Interviewer: The target is a bacterial PEGA domain-containing protein, with this sequence: MVNRSPRCACCVLLFTLALAGCPGPPKPRPRPVGELTIQCEPKTAEVFVDDRYQGTVAALRGRPLTLLVGSRRIELRQEGYFSSFHDVKIVRGVRQTISVVLRREPF

The starting minibinder is: QWQYSGEYSLLLVALLGMRVSFEDFRRIAVEVLAEHGATAAELAELRRATSRRELVRVIQRVTFNIVRRNGKSESIGDAIYARLRARRREALQ

Co-folded model of the target and the binder:
């Protein structure tokens, strides 16, 4: 692309280089999150975080959940077993693990 | 995990709750949890329970939520157990 004015050509070259090499708009900062790994038996147990379903323990395949910082209520639920509830403080950039063996109900 | 001792108390509550009528079990659960700061919505969930299994699940959830709000944990299950034991003793007289 060529500009027709000497002063405009210099400004256009600087502007063009700025456009061609300029970064795009600033990316949003990542949300403050931490990681939580769930280890649970039975692995068919369902994982809920603040009442939102996340999948079974088996479906997570040992991968950590990425959760917003703050206190999160974790429920591990399996039919025929008492649920397990955990209040986990998720801290930015910290990976945590909870490890649970669910207990059968007497019913 | 702080919930650990609550699991033991919950098992004892479930076992003893099988030895009183369901209506007495539910009533006692409502009374104790109300005394410990259950919300009106939480008490309504307890009152809607139609089986021992469902009632115990609701007791567990409501107890955990109370502890999460208030920070006191180890007395609620024991209070339910004690009331159930007293009720069972009355029924055997």

Designer: All structures and outcomes here are computed predictions, not laboratory measurements.

Interviewer: The first trial is Gln3→Leu + Val56→Glu. Binder Gln3 hydrogen-bonds to target Ser84, and Val56, in binder helix 4, rests against target Phe82 and Phe107. Would this variant be preferred?

Designer: No, the starting design is predicted to bind far better and remains the parent sequence, the one each trial builds on. The variant cannot be placed reliably. A charge between aromatic rings is probably costly, though losing the hydrogen bond may also matter.

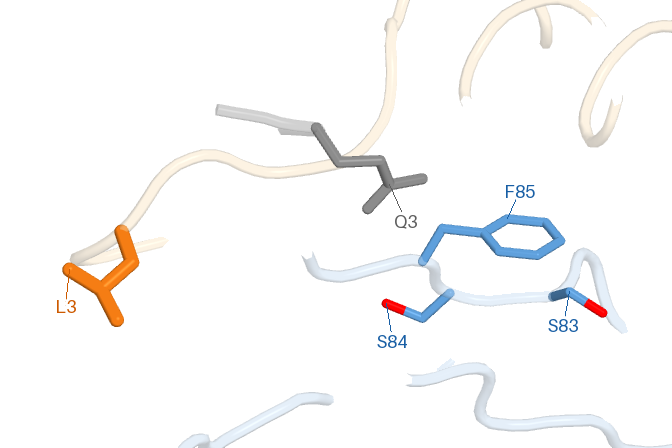
Gln3→Leu, overlaid on the earlier pose near target Ser83, Ser84 and Phe85, with the old side chain gray, the new orange and target residues blue. Dashes in these pictures mark polar contacts in a single prediction; a bond that most other predictions lack is treated as absent in the text.

Interviewer: In helix 4, binder Arg61 touches target Phe85, and binder Phe64 spans target Arg73, Phe85, His86 and Asp87. What does Arg61→Gln + Phe64→Met do to affinity?

Designer: It lowers predicted affinity sharply. Both new side chains touch only target Phe85, and binder Gln3 loses its hydrogen bond. Methionine may cover this broad patch less well than a ring, but neither replacement is isolated.

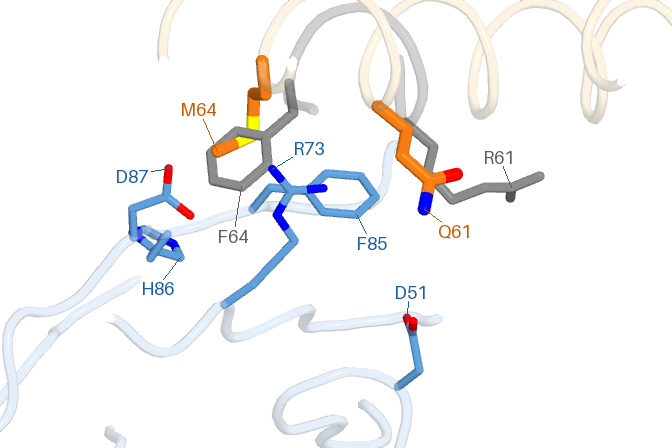
Arg61→Gln + Phe64→Met, with target Asp51, Arg73, Phe85, His86 and Asp87.

Interviewer: Binder Leu10, in helix 1, meets target Phe82, as does binder Val56. Is binding lost with Leu10→Glu + Val56→Arg?

Designer: Yes, predicted binding declines steeply, and no dependable pose emerges. Both replacements put charges against a hydrophobic patch, which probably cannot repay the cost of stripping away their water.

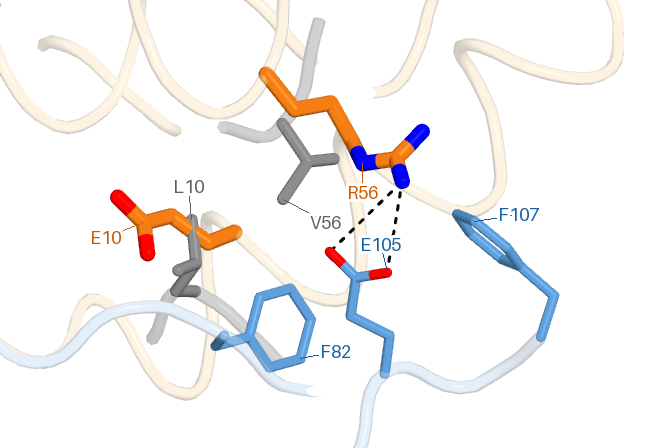
Leu10→Glu + Val56→Arg, with target Phe82, Glu105 and Phe107.

Interviewer: Gln1, in the binder's first strand, has no steady partner. Gln60, in helix 4, touches target Ser83 and Phe85 and hydrogen-bonds to that serine's backbone. Does Gln1→Tyr + Gln60→Ile undermine the parent sequence?

Designer: Yes, severely, in the prediction. The tyrosine reaches target His86, Val88 and Ile98, and the isoleucine meets target Phe82 and Phe85. These gains apparently cannot offset losing the backbone bond, along with binder Leu10's contact and a hydrogen bond from binder Arg53.

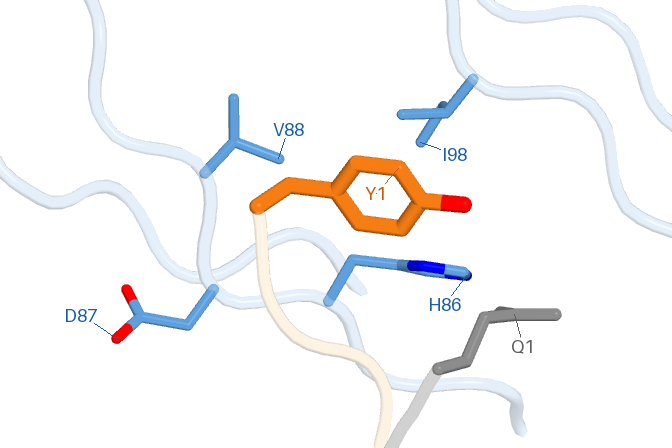
Gln1→Tyr, with the old binder overlaid on the new pose, near target His86, Asp87, Val88 and Ile98.

Interviewer: Next is Leu11→Ala + Val56→Trp. Binder Leu11, in helix 1, contacts target Phe82 and Pro106, while the valine meets target Phe82 and Phe107. Would this variant be preferred?

Designer: No, the parent sequence is predicted to bind far better. With the pose uncertain, I can only infer that alanine leaves a gap while tryptophan crowds a space suited to valine.

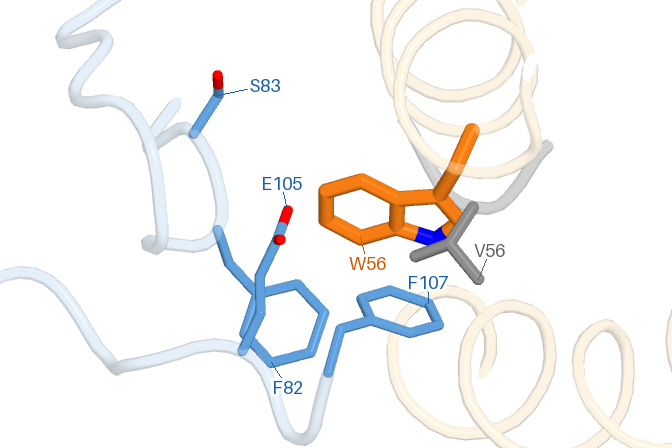
Val56→Trp, with target Phe82, Ser83, Glu105 and Phe107.

Interviewer: Binder Arg68, in helix 4, forms salt bridges with target Asp50 and Asp87, bonds to the target Ser71 backbone and lies near target Arg73. Binder Gln1 is unpartnered. What does Gln1→Val + Arg68→Tyr do to affinity?

Designer: Nothing meaningful; predicted affinity holds steady, and the parent sequence stays. The valine touches target Val88 and Ile98. The tyrosine keeps the backbone bond and lies against target Ser71, Arg73 and Asp87. New packing and less charge repulsion may balance the lost salt bridges.

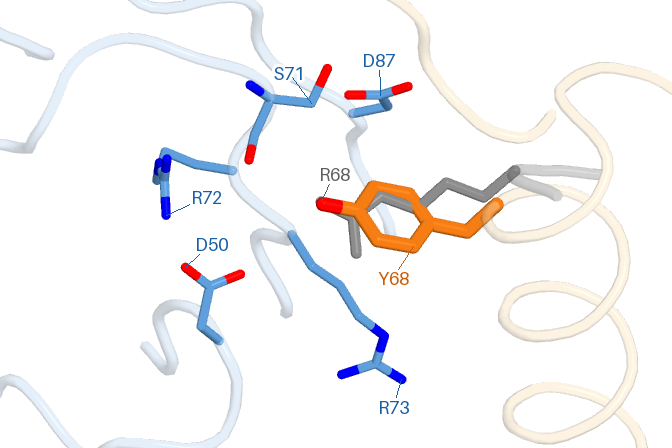
Arg68→Tyr, with target Asp50, Ser71, Arg73 and Asp87.

Interviewer: Is binding lost with Leu10→Met alone, where the leucine touches target Phe82?

Designer: Yes, predicted binding declines. Methionine only grazes that ring, although binder Gln60 now reaches it. Hydrophobicity alone seems insufficient here, and leucine's branched shape probably fits better.

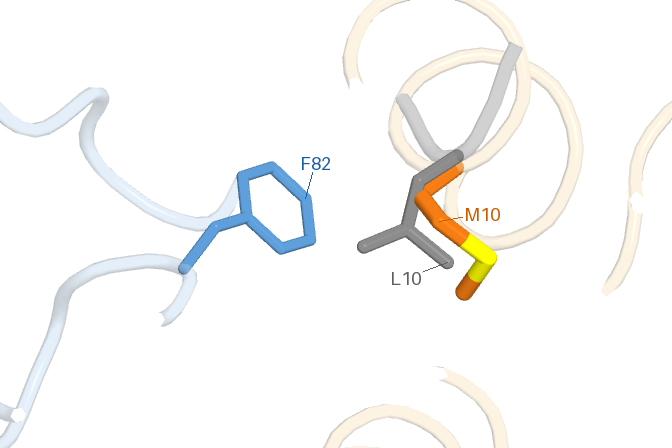
Leu10→Met beside target Phe82.

Interviewer: Leu11→Tyr + Gln60→Ala replaces the leucine against target Phe82 and Pro106 and the glutamine bonded to target Ser83. Does it undermine the parent sequence?

Designer: Yes, modelled binding weakens. The tyrosine keeps both partners and adds target Arg103, but the alanine touches only target Phe85. The missing hydrogen bond is a plausible cause, though tyrosine's bulk could contribute.

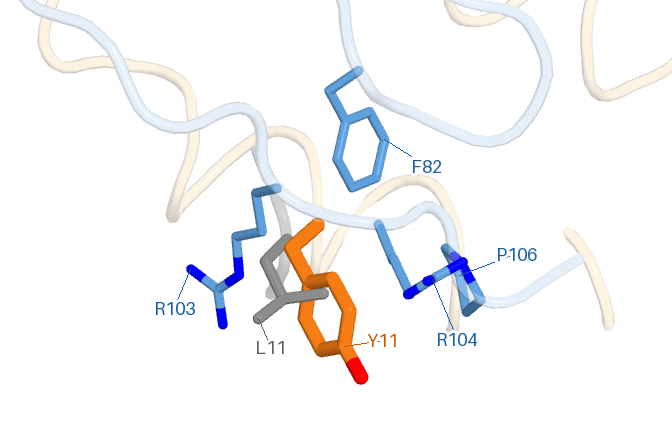
Leu11→Tyr, with target Phe82, Arg103, Arg104 and Pro106.

Interviewer: Would Gln3→Arg, at the residue bonded to target Ser84, be preferred?

Designer: No; neither is predicted to bind better, so glutamine stays. Arginine trades the hydrogen bond for contact with target His86, suggesting that this bond is replaceable.

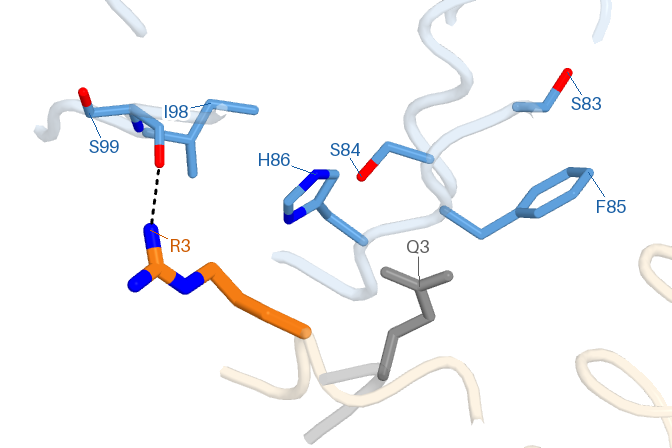
Gln3→Arg, with target Ser84, Phe85, His86 and Ile98.

Interviewer: Back at the leucine touching target Phe82, what does Leu10→Asp do to affinity?

Designer: It lowers predicted affinity greatly, leaving no trustworthy pose. A short, charged side chain probably cannot cover the aromatic ring, which fits the milder loss with nonpolar methionine.

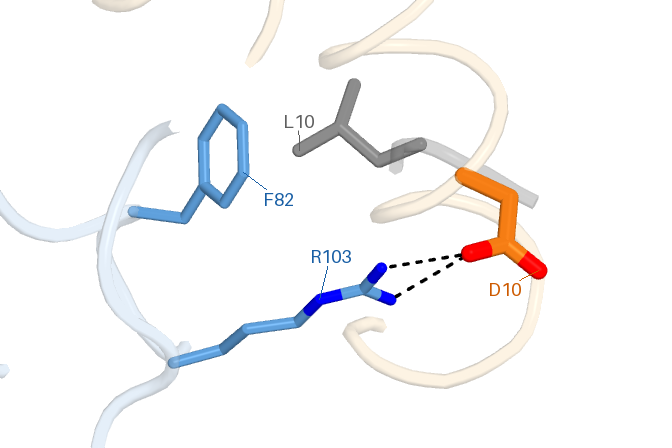
Leu10→Asp, with target Phe82 and Arg103.

Interviewer: Gln60→Asn shortens the side chain that bonds to the target Ser83 backbone. Is binding lost?

Designer: Yes, computed binding falls steeply. Asparagine touches target Phe85 but misses the bond, and binder Gln3, Arg53 and Arg61 also lose contacts. Both side chains carry an amide, so reach is probably what matters.

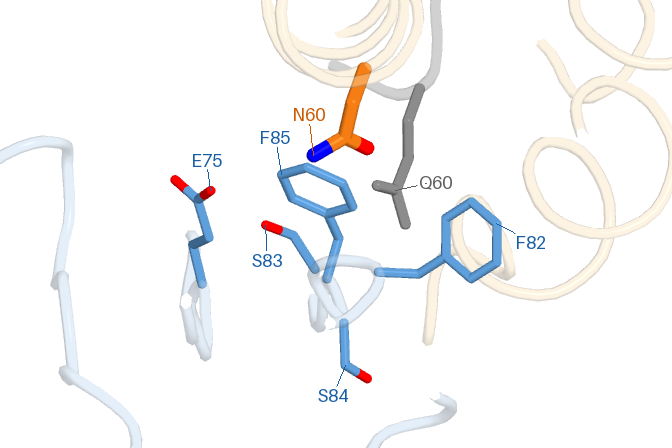
Gln60→Asn, with target Phe82, Ser83, Ser84 and Phe85.

Interviewer: Binder Glu7, in helix 1, skims target Ser83, Ser84 and Arg103. Binder Arg53, in helix 4, forms a salt bridge with target Glu105 and lies against target Phe107, bonding to its backbone. Does Glu7→Gln + Arg53→His undermine the parent sequence?

Designer: Yes, predicted binding is far weaker. The glutamine stays peripheral, while the histidine hydrogen-bonds to target Glu105 but loses the salt bridge and target Phe107. Arginine's length and charge are probably missed, although the pair shares the result.

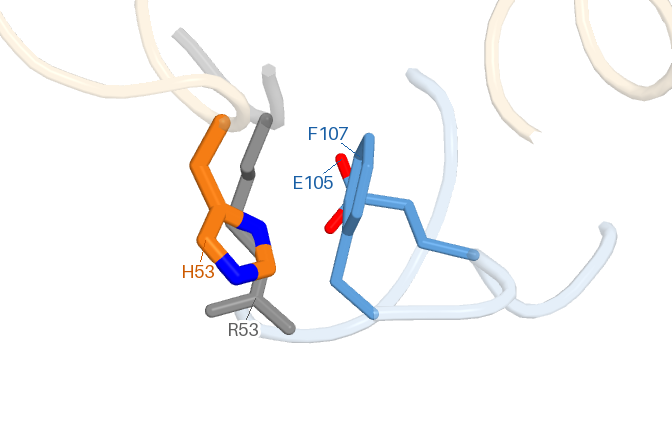
Arg53→His, with target Glu105 and Phe107.

Interviewer: Binder Arg88, in helix 5, makes no lasting target contact. Would Arg88→Leu be preferred?

Designer: Yes, it is predicted to bind better and becomes the parent sequence. Leucine has no steady target partner either. Elsewhere, binder Gln1 gains target Thr97 and Ile98, and binder Glu7 gains target Arg103, while binder Arg53 and Arg68 lose polar contacts. These shifts don't clearly explain the gain.

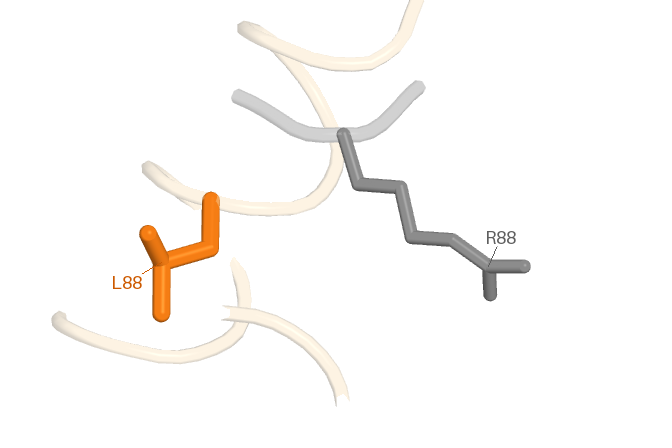
Arg88→Leu, with the old binder overlaid on the new pose and no target residue close enough to draw.

Interviewer: Binder Met18, in helix 1, covers target Pro106 and Phe107. What does Met18→Gln do to affinity?

Designer: It lowers predicted affinity. Glutamine keeps target Phe107 but loses the proline, and binder Gln1 slips off target Ile98. A polar amide probably suits the proline's nonpolar ring less well.

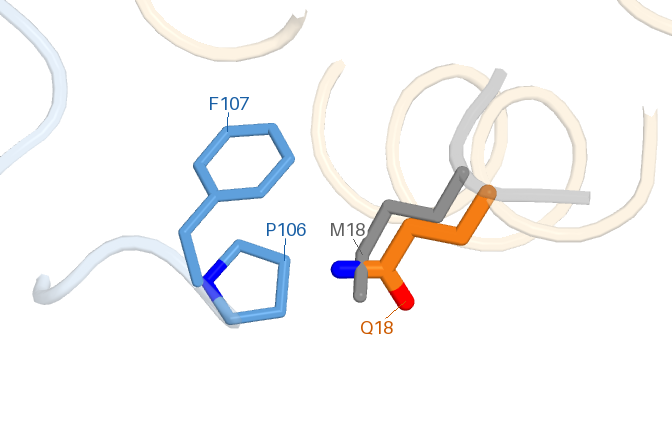
Met18→Gln, with target Pro106 and Phe107.

Interviewer: Binder Gln3 now touches target His86 as well as bonding to target Ser84. Ser5, in a binder loop, brushes target Ser83 through Phe85. Is binding lost with Gln3→His + Ser5→Thr?

Designer: No, predicted binding is preserved, and the parent sequence stays. The histidine keeps the contact with target His86, and the threonine has no steady partner. Both positions seem to tolerate some change.

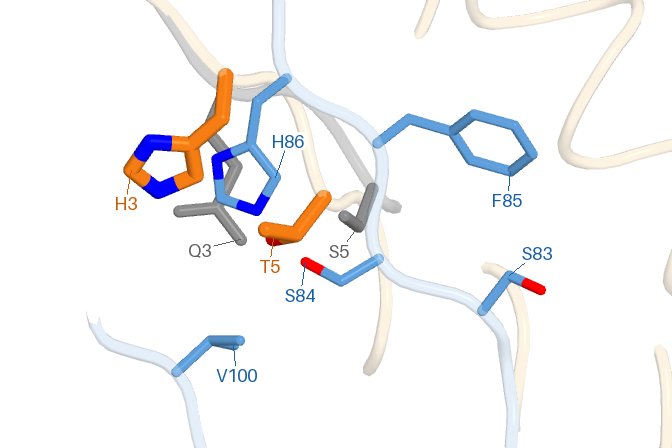
Gln3→His + Ser5→Thr, with target Ser83, Ser84, Phe85 and His86.

Interviewer: Binder Asn65, in helix 4, hydrogen-bonds to target Arg73, and Lys72, in a binder loop, forms a salt bridge with target Asp87. Does Asn65→Phe + Lys72→Thr undermine the parent sequence?

Designer: Yes, expected binding is weaker. The phenylalanine leans on target Arg73 and the threonine loses touch with the target, though binder Arg61 gains a salt bridge to target Asp51. Losing lysine's charge pair may be responsible, but it isn't isolated.

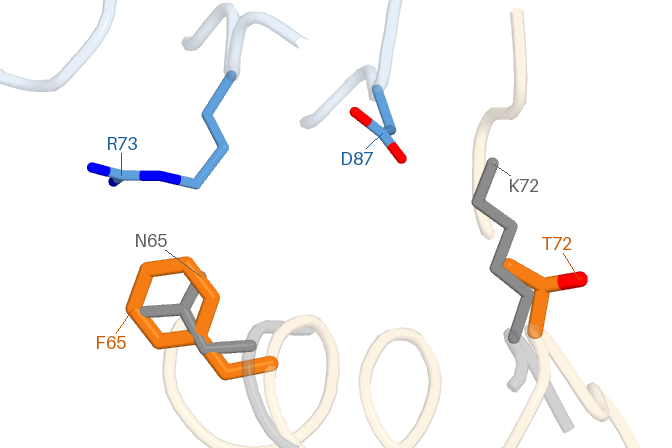
Asn65→Phe + Lys72→Thr, with target Arg73 and Asp87.

Interviewer: Binder Glu7 now touches target Arg103, while Glu90, in binder helix 5, has no regular target contact. Would Glu7→Tyr + Glu90→Arg be preferred?

Designer: Yes, it is predicted to bind better, and both replacements join the parent sequence. The tyrosine keeps target Arg103 and adds target Phe82, plausibly extending the hydrophobic cluster. The new arginine finds no steady partner, but an indirect contribution is possible.

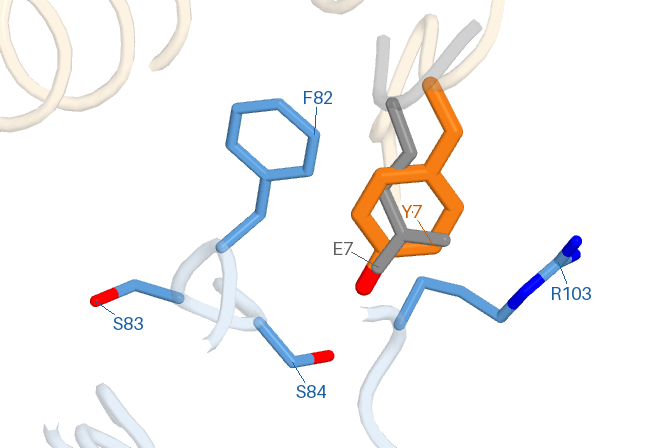
Glu7→Tyr, with target Phe82, Ser83, Ser84 and Arg103.

Interviewer: Tyr4, in a binder loop, only grazes target Phe85, and binder Met18 still covers target Pro106 and Phe107. What does Tyr4→Leu + Met18→Gln do to affinity?

Designer: Nothing meaningful in the prediction, so the pair isn't kept. The leucine's backbone hydrogen-bonds to that of target Phe85, while the glutamine again loses target Pro106. Since Met18→Gln alone hurts an earlier parent sequence, the leucine may be compensating.

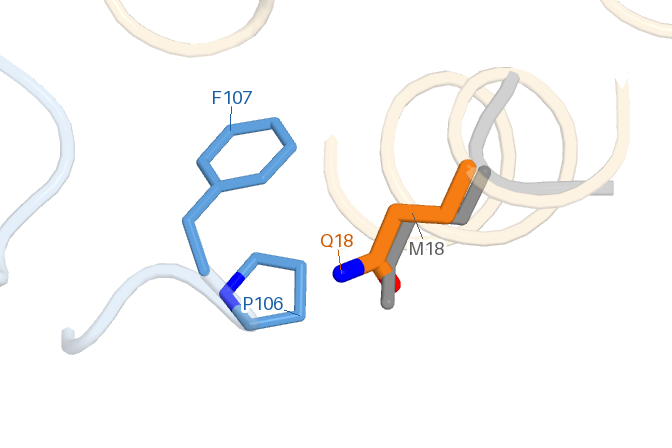
Met18→Gln beside target Pro106 and Phe107.

Interviewer: Tyr4→Leu + Asn65→Leu changes the tyrosine brushing target Phe85 and the asparagine bonded to target Arg73. Is binding lost?

Designer: No, predicted binding improves, and both replacements are kept. Binder Leu4 again makes the backbone bond to target Phe85, binder Leu65 hardly reaches target Arg73, and binder Arg61 pairs with target Asp51. Leucine at position 4 may let the backbone settle against the target strand, though neither replacement is tried alone.

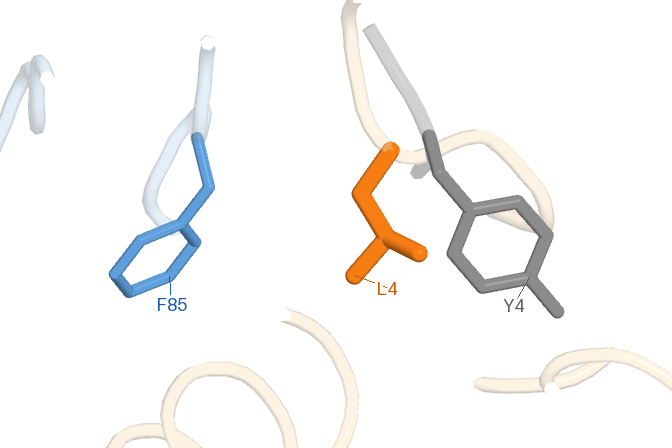
Tyr4→Leu beside target Phe85.

Interviewer: Which design is best overall?

Designer: The one carrying Tyr4→Leu + Glu7→Tyr + Asn65→Leu + Arg88→Leu + Glu90→Arg. It is predicted to bind far better than the start, with a confidently modelled interface. Its sequence is: QWQLSGYYSLLLVALLGMRVSFEDFRRIAVEVLAEHGATAAELAELRRATSRRELVRVIQRVTFLIVRRNGKSESIGDAIYARLRARLRRALQ

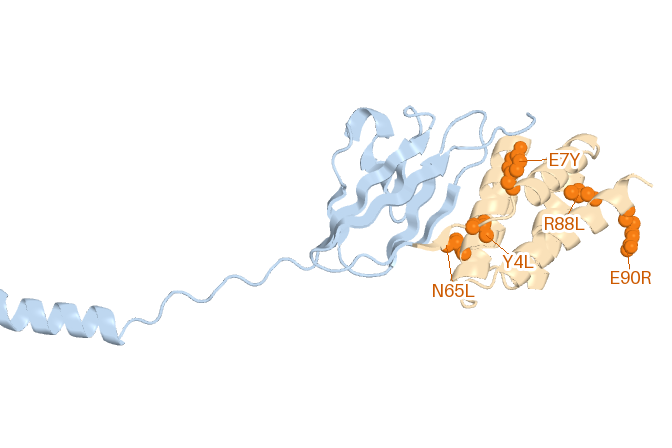
The final complex, with the target pale blue, the binder pale orange and side chains that differ from the start as orange spheres.

Interviewer: What does this target want from a binder?

Designer: The predictions favor a closely fitted nonpolar surface over target Phe82, Pro106 and Phe107, supplied by binder Leu10, Leu11, Ala14, Leu15, Met18 and Val56, with aromatic Tyr7 alongside. The evidence is clearest for branched leucine at 10 and nonpolar methionine at 18.

Along target Ser83 through Asp87, they favor a glutamine at binder position 60, long enough to reach the backbone, and apparently a broad ring at 64. Binder Trp2 and Leu4 pair their backbones with the target strand. Long, positive side chains complete the interface: binder Arg53 meets target Glu79 and Glu105, binder Arg61 meets target Asp51, and binder Arg68 and Lys72 meet target Asp87. Binder positions 1, 3, 5 and 68 appear to allow some variety.

The predictions argue against negative charge at binder position 10, a polar amide at 18 and a shorter side chain at 60. From paired replacements, and so less certainly, they also disfavor charge or bulk at 56 and giving up the binder's Arg53, Phe64 or Lys72.